Side-chain choices in a minibinder against a Leptospira anti-sigma factor antagonist

An arginine in a loop of the target, an anti-sigma factor antagonist from Leptospira, offers both a positive charge and a long hydrocarbon stem. Beside it lies a largely helical surface, faced here by an 85-residue minibinder. All structures and binding effects described below are model predictions, and none has been measured.

Target sequence: METTNNSKDELSVEVVTNSHVTHILKPNISVIKAKGEINIFSSKKLKDLFSEKIDDGSTVLLLDLSETTHIDSSGLAVLISTQARLMKQAKGGLVLYSIPNSIMKIFELTRLDKLIAMTIDLDAAVDKGLTY

Starting binder: SNYLLAKDVYELNKDELTKKQRKRFEKLKEKVIKEEKGNASTDTFLVILVIGLADPEFLEKAVKVIPDIKKLYEKYKDEFEEIKQ

Predicted starting complex, target first:
Amino acid sequence: METTNNSKDELSVEVVTNSHVTHILKPNISVIKAKGEINIFSSKKLKDLFSEKIDDGSTVLLLDLSETTHIDSSGLAVLISTQARLMKQAKGGLVLYSIPNSIMKIFELTRLDKLIAMTIDLDAAVDKGLTY
Amino acid sequence: SNYLLAKDVYELNKDELTKKQRKRFEKLKEKVIKEEKGNASTDTFLVILVIGLADPEFLEKAVKVIPDIKKLYEKYKDEFEEIKQ
């Protein structure tokens, strides 16, 4: 059983293309969903998708964390470095939304909440993203 | 762990660091981890520092808006600046 994306704990990342806001999003805003654990083994997958969308012209990334079950320091590094890149390249940013309580506690303890925008849901994340 | 965090951010910035700078950063990272044991802001601080080697503007903003990071930066500022030399 050697498939990289097929362990039961492997992170799944995807661009959200089928939501109630898809028709009103500006071309520079991408919505991404992360399901599972963001750890040393999976954080590169998330980083690569972020880089792909930024390379394709996204200046704002909205990240759905509703099905994220864990994040470690490698995940924090991906989020912080992505925020720094978006701010530098286009005065944009990352918005995290629908954050489970266990993940939010990690963000507050590590002070990520002071560096990266966080909203309750997708609608609020879109509203925040439009301010960039 | 903290070494895993530094590795990920190192890969993002490795082309902009000399071998000497990489060795110096690793030394500083180990010192910070030892001295700031139990400080939950340590991982965020180390990430901000590595990014700050290539992006001083981001470092300045992060230090300004996060008091816990500002305190850590002032404690290790001299050693951080030596990495660039």
């Amino acid at each position: 059983m050697e498939t990289t994306n097929n362990s039961k704990d492997e992170l799944s990342v995807e661009v959200v293309t089928n939501s109630h806001v898809t028709h009103i999003l500006k071309p520079n805003i991408s919505v991404i969903k992360a399901k599972g654990e963001i750890n040393i083994f999976s954080s590169k997958k998330l980083k690569d998708l972020f880089s792909e969308k930024i390379d394709d012209g996204s200046t704002v990334l909205l990240l759905d964390l509703s099905e994220t079950t864990h994040i470690d320091s490698s995940g924090l590094a991906v989020l912080i470095s992505t925020q720094a890149r978006l701010m530098k390249q286009a005065k944009g940013g990352l918005v995290l939304y629908s954050i489970p309580n266990s993940i939010m506690k990690i963000f507050e303890l590590t002070r990520l909440d002071k560096l990266i925008a966080m909203t309750i849901d997708l609608d609020a994340a879109v509203d925040k993203g439009l301010t960039y | 762990s903290n070494y895993l965090l530094a590795k990920d951010v190192y890969e993002l910035n490795k082309d902009e660091l000399t071998k000497k700078q990489r060795k110096r950063f690793e030394k500083l990272k180990e010192k910070v981890i030892k001295e700031e044991k139990g400080n939950a802001s340590t991982d965020t601080f180390l990430v901000i520092l590595v990014i700050g080697l290539a992006d001083p503007e981001f470092l300045e903003k992060a230090v300004k808006v996060i008091p816990d990071i500002k305190k850590l930066y002032e404690k290790y500022k001299d050693e951080f600046e030596e990495i660039k030399q």

Each trial mutates the binder and is compared with the current lead, initially the starting design. Target residues are labelled as such, and all others belong to the binder.

Trial 1 puts histidine in place of Ile51, which rests from helix 3 on target Ile80, Ser81 and Ala84. The mutation is predicted to diminish binding. Histidine hydrogen-bonds to target Ser81 but loses target Ile80, suggesting that a polar bond does not repay the lost hydrophobic packing.

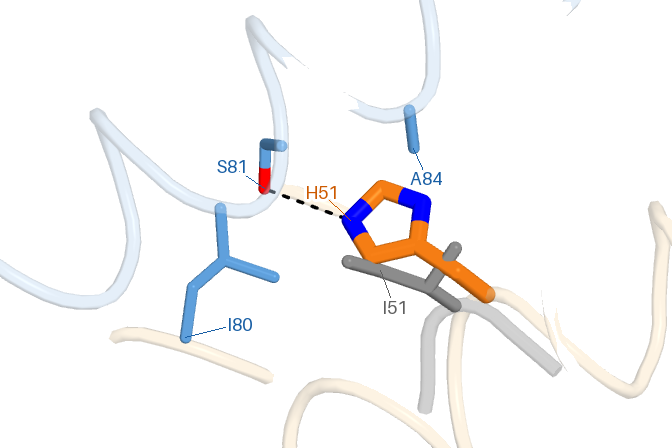
Histidine (orange) in place of Ile51 (gray), with target Ile80, Ser81 and Ala84 (blue). In every panel, a dashed line is a polar contact in that particular model; the discussion ignores those that don't recur across predictions.

Trial 2 combines glutamate in place of Ser1, asparagine in place of Leu5 and histidine in place of Thr44. In the opening loop, Ser1 grazes target Ser73 and Leu5 meets target Ser73 and Ala77. In helix 3, Thr44 touches target Ile80 and hydrogen-bonds to the backbone of target Thr110. The variant is predicted to bind far worse. It cannot be placed reliably on the target, so contacts offer no explanation, and no single mutation can be blamed.

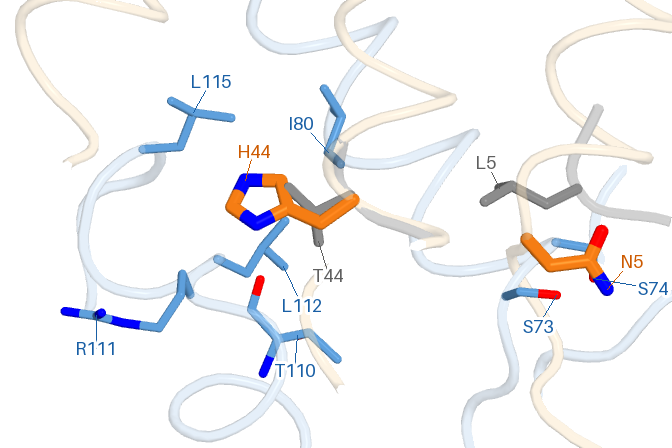
Histidine in place of Thr44 and asparagine in place of Leu5, overlaid on the earlier pose, with target residues including Ser73, Ile80 and Thr110.

Trial 3 sets isoleucine in place of Ser41, a loop residue that just reaches target Leu109 and Arg111. This is computed to be favorable, and the variant becomes the current lead. Isoleucine lies against target Thr110 and Arg111, probably covering nonpolar atoms that serine leaves exposed.

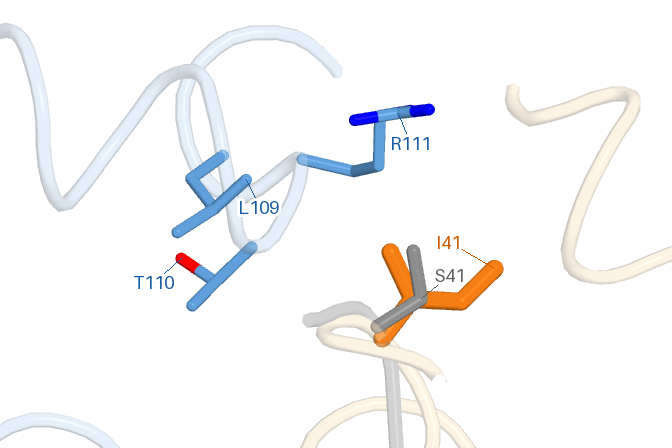
Isoleucine in place of Ser41, with target Leu109, Thr110 and Arg111.

Trial 4 tests serine in place of Ile51, over target Ile80, Ser81 and Ala84. The mutation is predicted to be deleterious. Serine only brushes target Ser81 and Ala84. As with histidine, a polar side chain seems a poor substitute for hydrocarbon here.

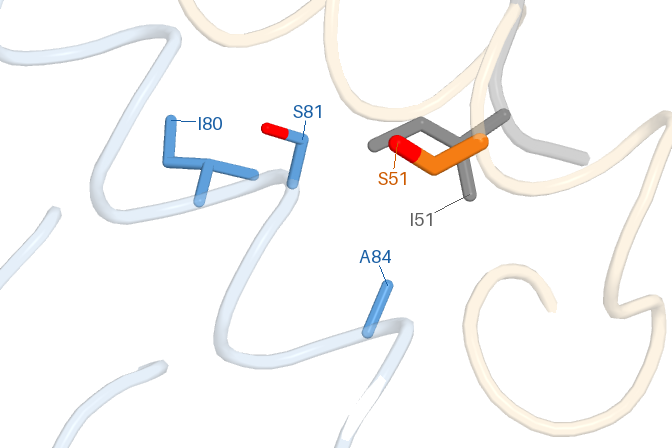
Serine in place of Ile51, with target Ile80, Ser81 and Ala84.

Trial 5 brings leucine in place of Ile41, methionine in place of Leu49 and glutamate in place of Asp68. Ile41 contacts target Thr110 and Arg111, Leu49 in helix 3 has no lasting target contact, and Asp68 in helix 5 forms a salt bridge with target Arg111. The set is predicted to boost binding, and all three are carried forward. Each position keeps its contact pattern, while Leu4 gains target Ile40 and Ala40 loses target Leu109. A better fit around the arginine is possible, but no mutation is isolated.

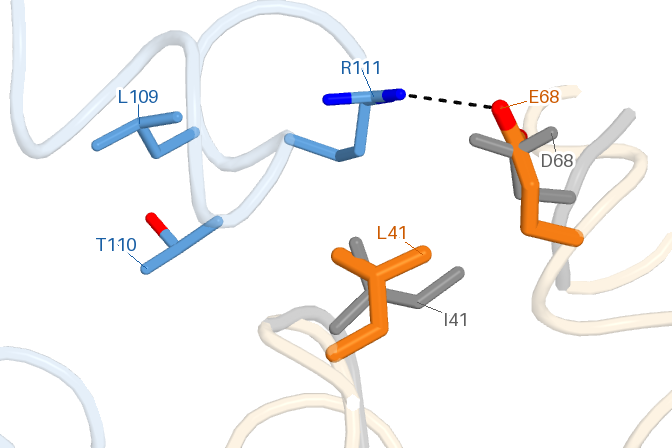
Leucine in place of Ile41 and glutamate in place of Asp68, with target Leu109, Thr110 and Arg111.

Trial 6 puts asparagine in place of Glu81, a helix 5 residue with no persistent target contact. The mutation is predicted to be neutral, and the current lead stands. Asparagine also stays off the interface, which probably explains the result.

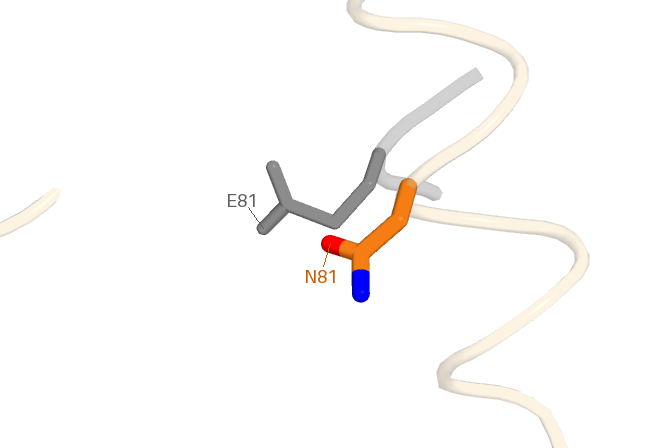
Asparagine in place of Glu81, with no target residue near enough to draw.

Trial 7 introduces phenylalanine in place of Asp8, which skims target Ser74 from helix 1. Predicted binding is about the same, and the mutation is not kept. The ring lies on target Ala77 and Val78, and Ala54 gains a backbone hydrogen bond to target Lys88. The contacts do not explain why these additions bring no benefit.

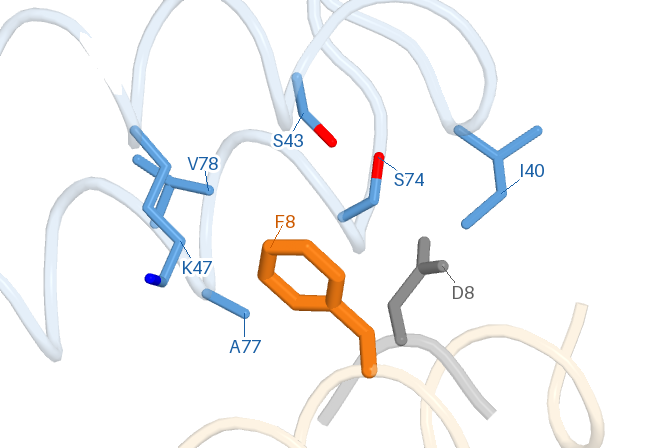
Phenylalanine in place of Asp8, with target residues including Ser74, Ala77 and Val78.

Trial 8 uses valine in place of Leu4, a loop residue resting on target Ile40. The effect is predicted to be neutral, so leucine stays. The shorter valine only grazes target Ser73, suggesting that the lost contact contributes little.

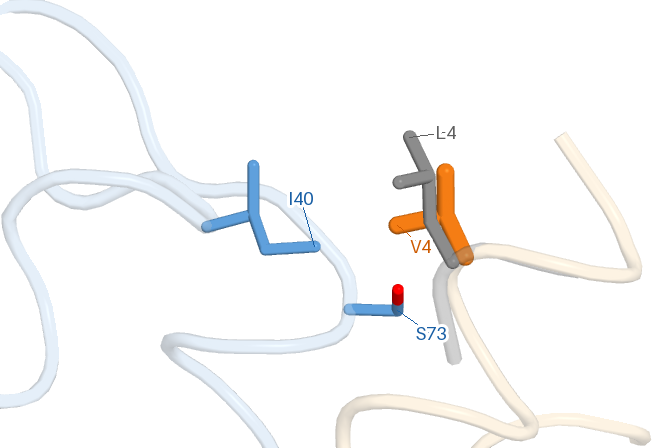
Valine in place of Leu4, with target Ile40 and Ser73.

Trial 9 puts leucine in place of Phe58, whose ring extends from helix 4 onto target Ile80, Ala84 and Met87. The mutation is computed to be strongly unfavorable. Leucine touches target Ala84 and Leu115 but loses target Ile80 and Met87, and Leu41 parts from target Thr110 and Arg111. The broad ring probably spans a hydrophobic patch that leucine cannot cover.

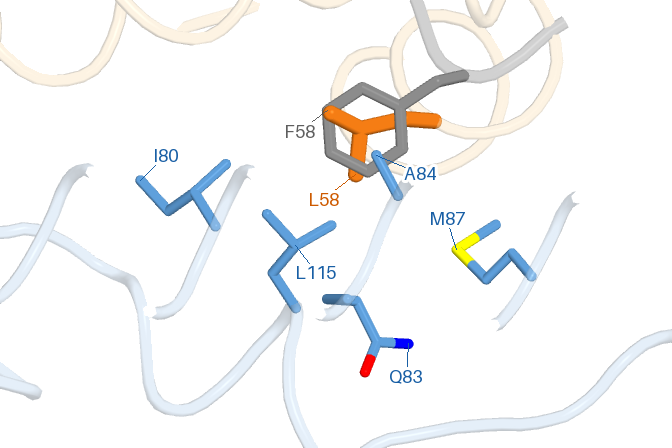
Leucine in place of Phe58, with target Ile80, Gln83, Ala84, Met87 and Leu115.

Trial 10 combines valine in place of Leu12, threonine in place of Leu41 and isoleucine in place of Phe58. Leu12 in helix 1 meets target Lys47, Leu41 meets target Thr110 and Arg111, and Phe58 covers target Ile80, Ala84 and Met87. The variant is less likely to bind, by the model. The binder shifts, with Val12 on target Ser74, Thr41 scarcely reaching target Leu109 and Arg111, and Ile58 on target Ala84 and Leu115. Asp8 also nears the like-charged target Asp72. Lost packing and repulsion may both contribute, but the mutations cannot be judged separately here.

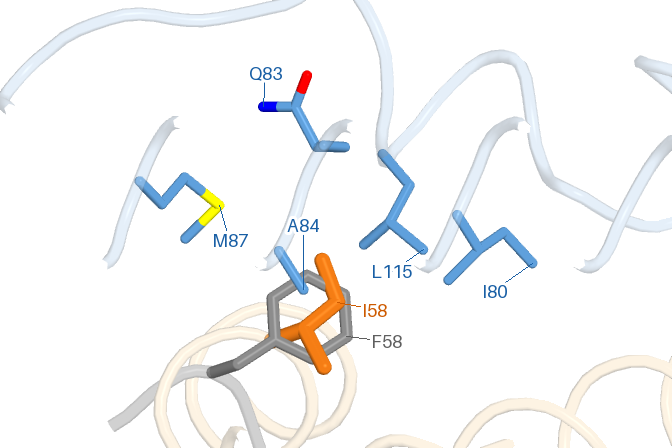
Isoleucine in place of Phe58, with target Ile80, Gln83, Ala84, Met87 and Leu115.

Trial 11 sets glutamate in place of Leu41, against target Thr110 and Arg111. The variant is predicted to bind worse. Glutamate makes only glancing contacts and forms no salt bridge with the arginine, so this position appears to reward nonpolar packing over opposite charge.

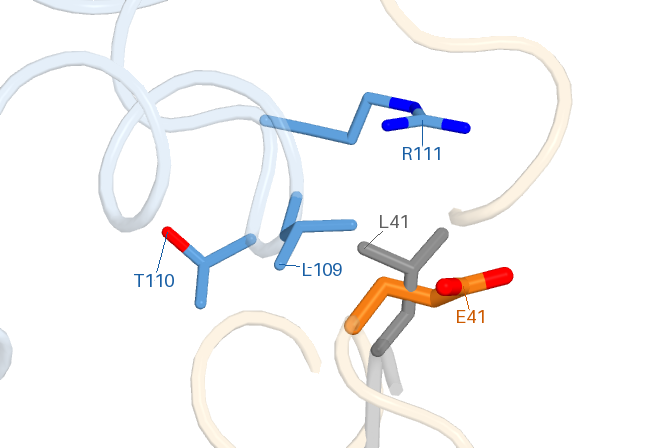
Glutamate in place of Leu41, with target Leu109, Thr110 and Arg111.

Trial 12 tests isoleucine in place of Phe58 alone, removing the ring from target Ile80, Ala84 and Met87. This is predicted to be deleterious. Isoleucine reaches target Gln83, Ala84 and Leu115, and Leu41 loses its packing. Like leucine, isoleucine misses target Ile80 and Met87, which suggests that hydrophobicity without the ring's size and shape is insufficient.

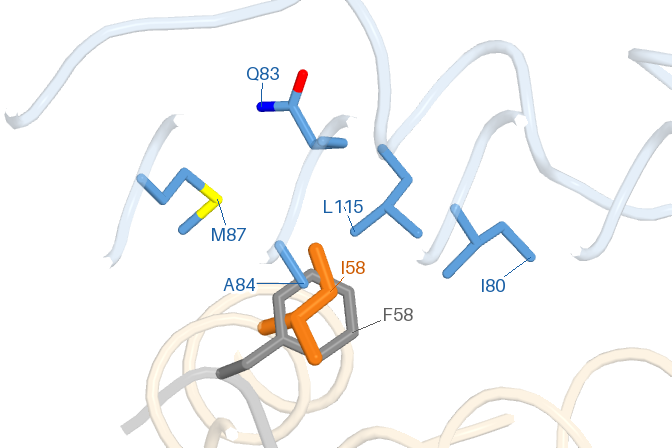
Isoleucine in place of Phe58, beside target Ile80, Gln83, Ala84, Met87 and Leu115.

Trial 13 puts threonine in place of Asp55, a loop residue lightly touching target Ala84 and Lys88. The mutation is predicted to be beneficial and joins the current lead. Threonine settles against both residues, its methyl group plausibly suiting the alanine and the lysine's stem. Changes elsewhere may also matter: Asp8 gains a hydrogen bond to target Ser73 and Val9 meets target Ala77, while Leu4, Asp43 and Val47 give up earlier contacts.

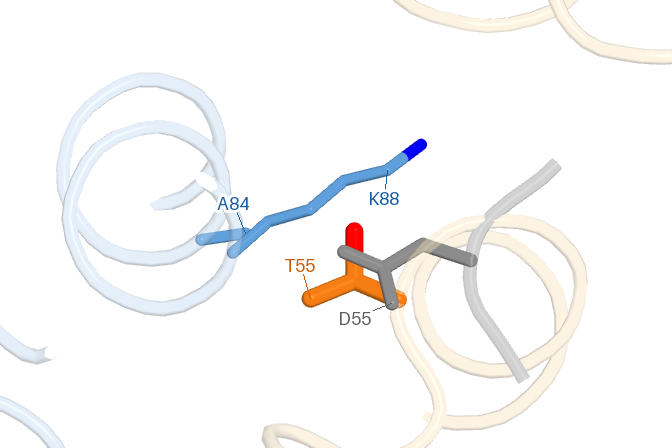
Threonine in place of Asp55, with target Ala84 and Lys88.

Trial 14 returns to valine in place of Leu4, which now lies on target Leu76, Ile80 and Thr110. The mutation is predicted to be neutral and is not kept. Valine just reaches target Ser73, while Ile51 gains contact with target Ile80, perhaps offsetting the loss.

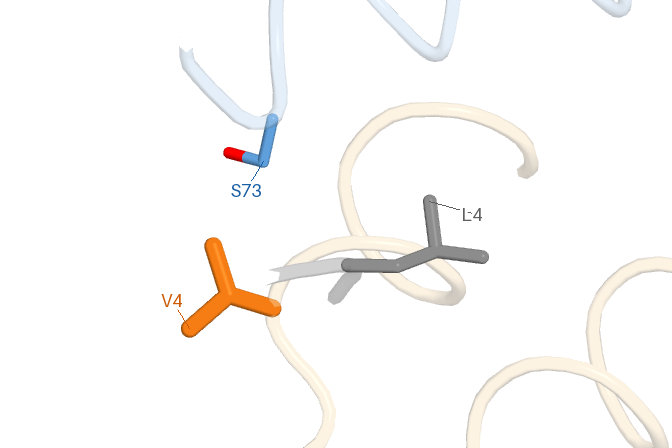
Valine in place of Leu4, with the old binder overlaid on the new pose beside target Ser73.

Trial 15 introduces lysine in place of Thr44, which hydrogen-bonds to the backbone of target Thr110. The mutation is computed to be unfavorable. Lysine leans on that residue without the hydrogen bond, and Ile48 loses target Leu115. The space probably suits a short hydroxyl-bearing side chain better than a long charged one.

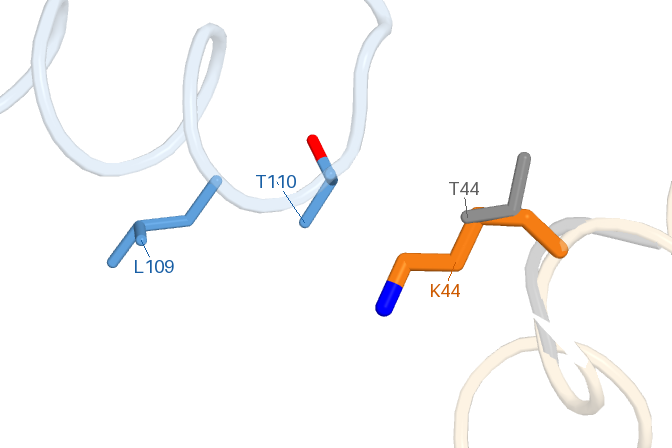
Lysine in place of Thr44, with target Leu109 and Thr110.

Trial 16 puts methionine in place of Leu4, over target Leu76, Ile80 and Thr110. Predicted binding is essentially unchanged, and the current lead stands. Methionine only skims target Ser73, again suggesting that packing from this position is dispensable.

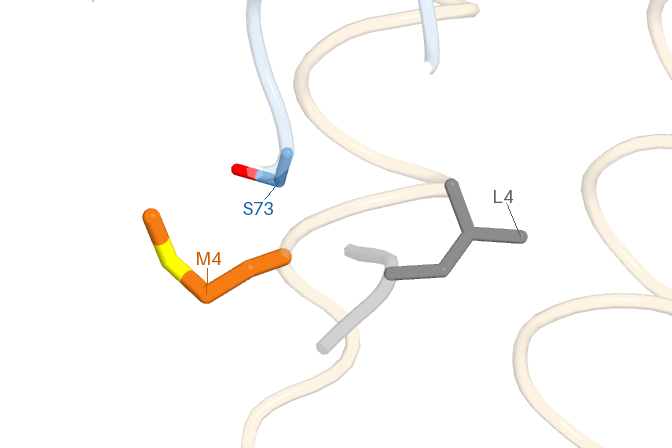
Methionine in place of Leu4, with the old binder overlaid on the new pose beside target Ser73.

The best design overall is that of trial 13, which differs from the start by Leu41, Met49, Thr55 and Glu68. It is predicted to bind far better than the starting design, with a confidently modelled interface.

Final binder: SNYLLAKDVYELNKDELTKKQRKRFEKLKEKVIKEEKGNALTDTFLVIMVIGLATPEFLEKAVKVIPEIKKLYEKYKDEFEEIKQ

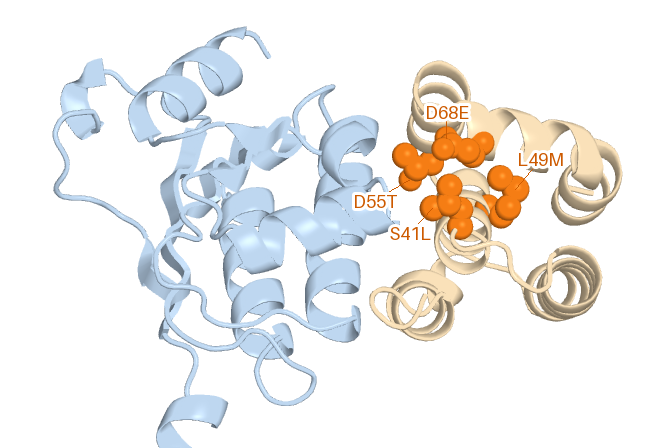
The final complex, with the target pale blue, the binder pale orange and side chains that differ from the start as orange spheres.

For this target, the predictions favor an aromatic ring at binder position 58, spanning target Ile80, Ala84, Met87 and Leu115. Nearby they favor hydrophobic isoleucine at 51 and threonine at 55, the latter against target Ala84 and Lys88. Around target Thr110 and Arg111, they favor leucine or isoleucine at 41 for packing and threonine at 44 for its hydrogen bond to the backbone. Every lead also keeps an acidic residue at 68, paired with the arginine.

Binder positions 4, 8 and 81 tolerate the mutations tried without predicted gain. The predictions argue against polar or charged side chains at 41 and 51, lysine at 44, and smaller aliphatic side chains at 58.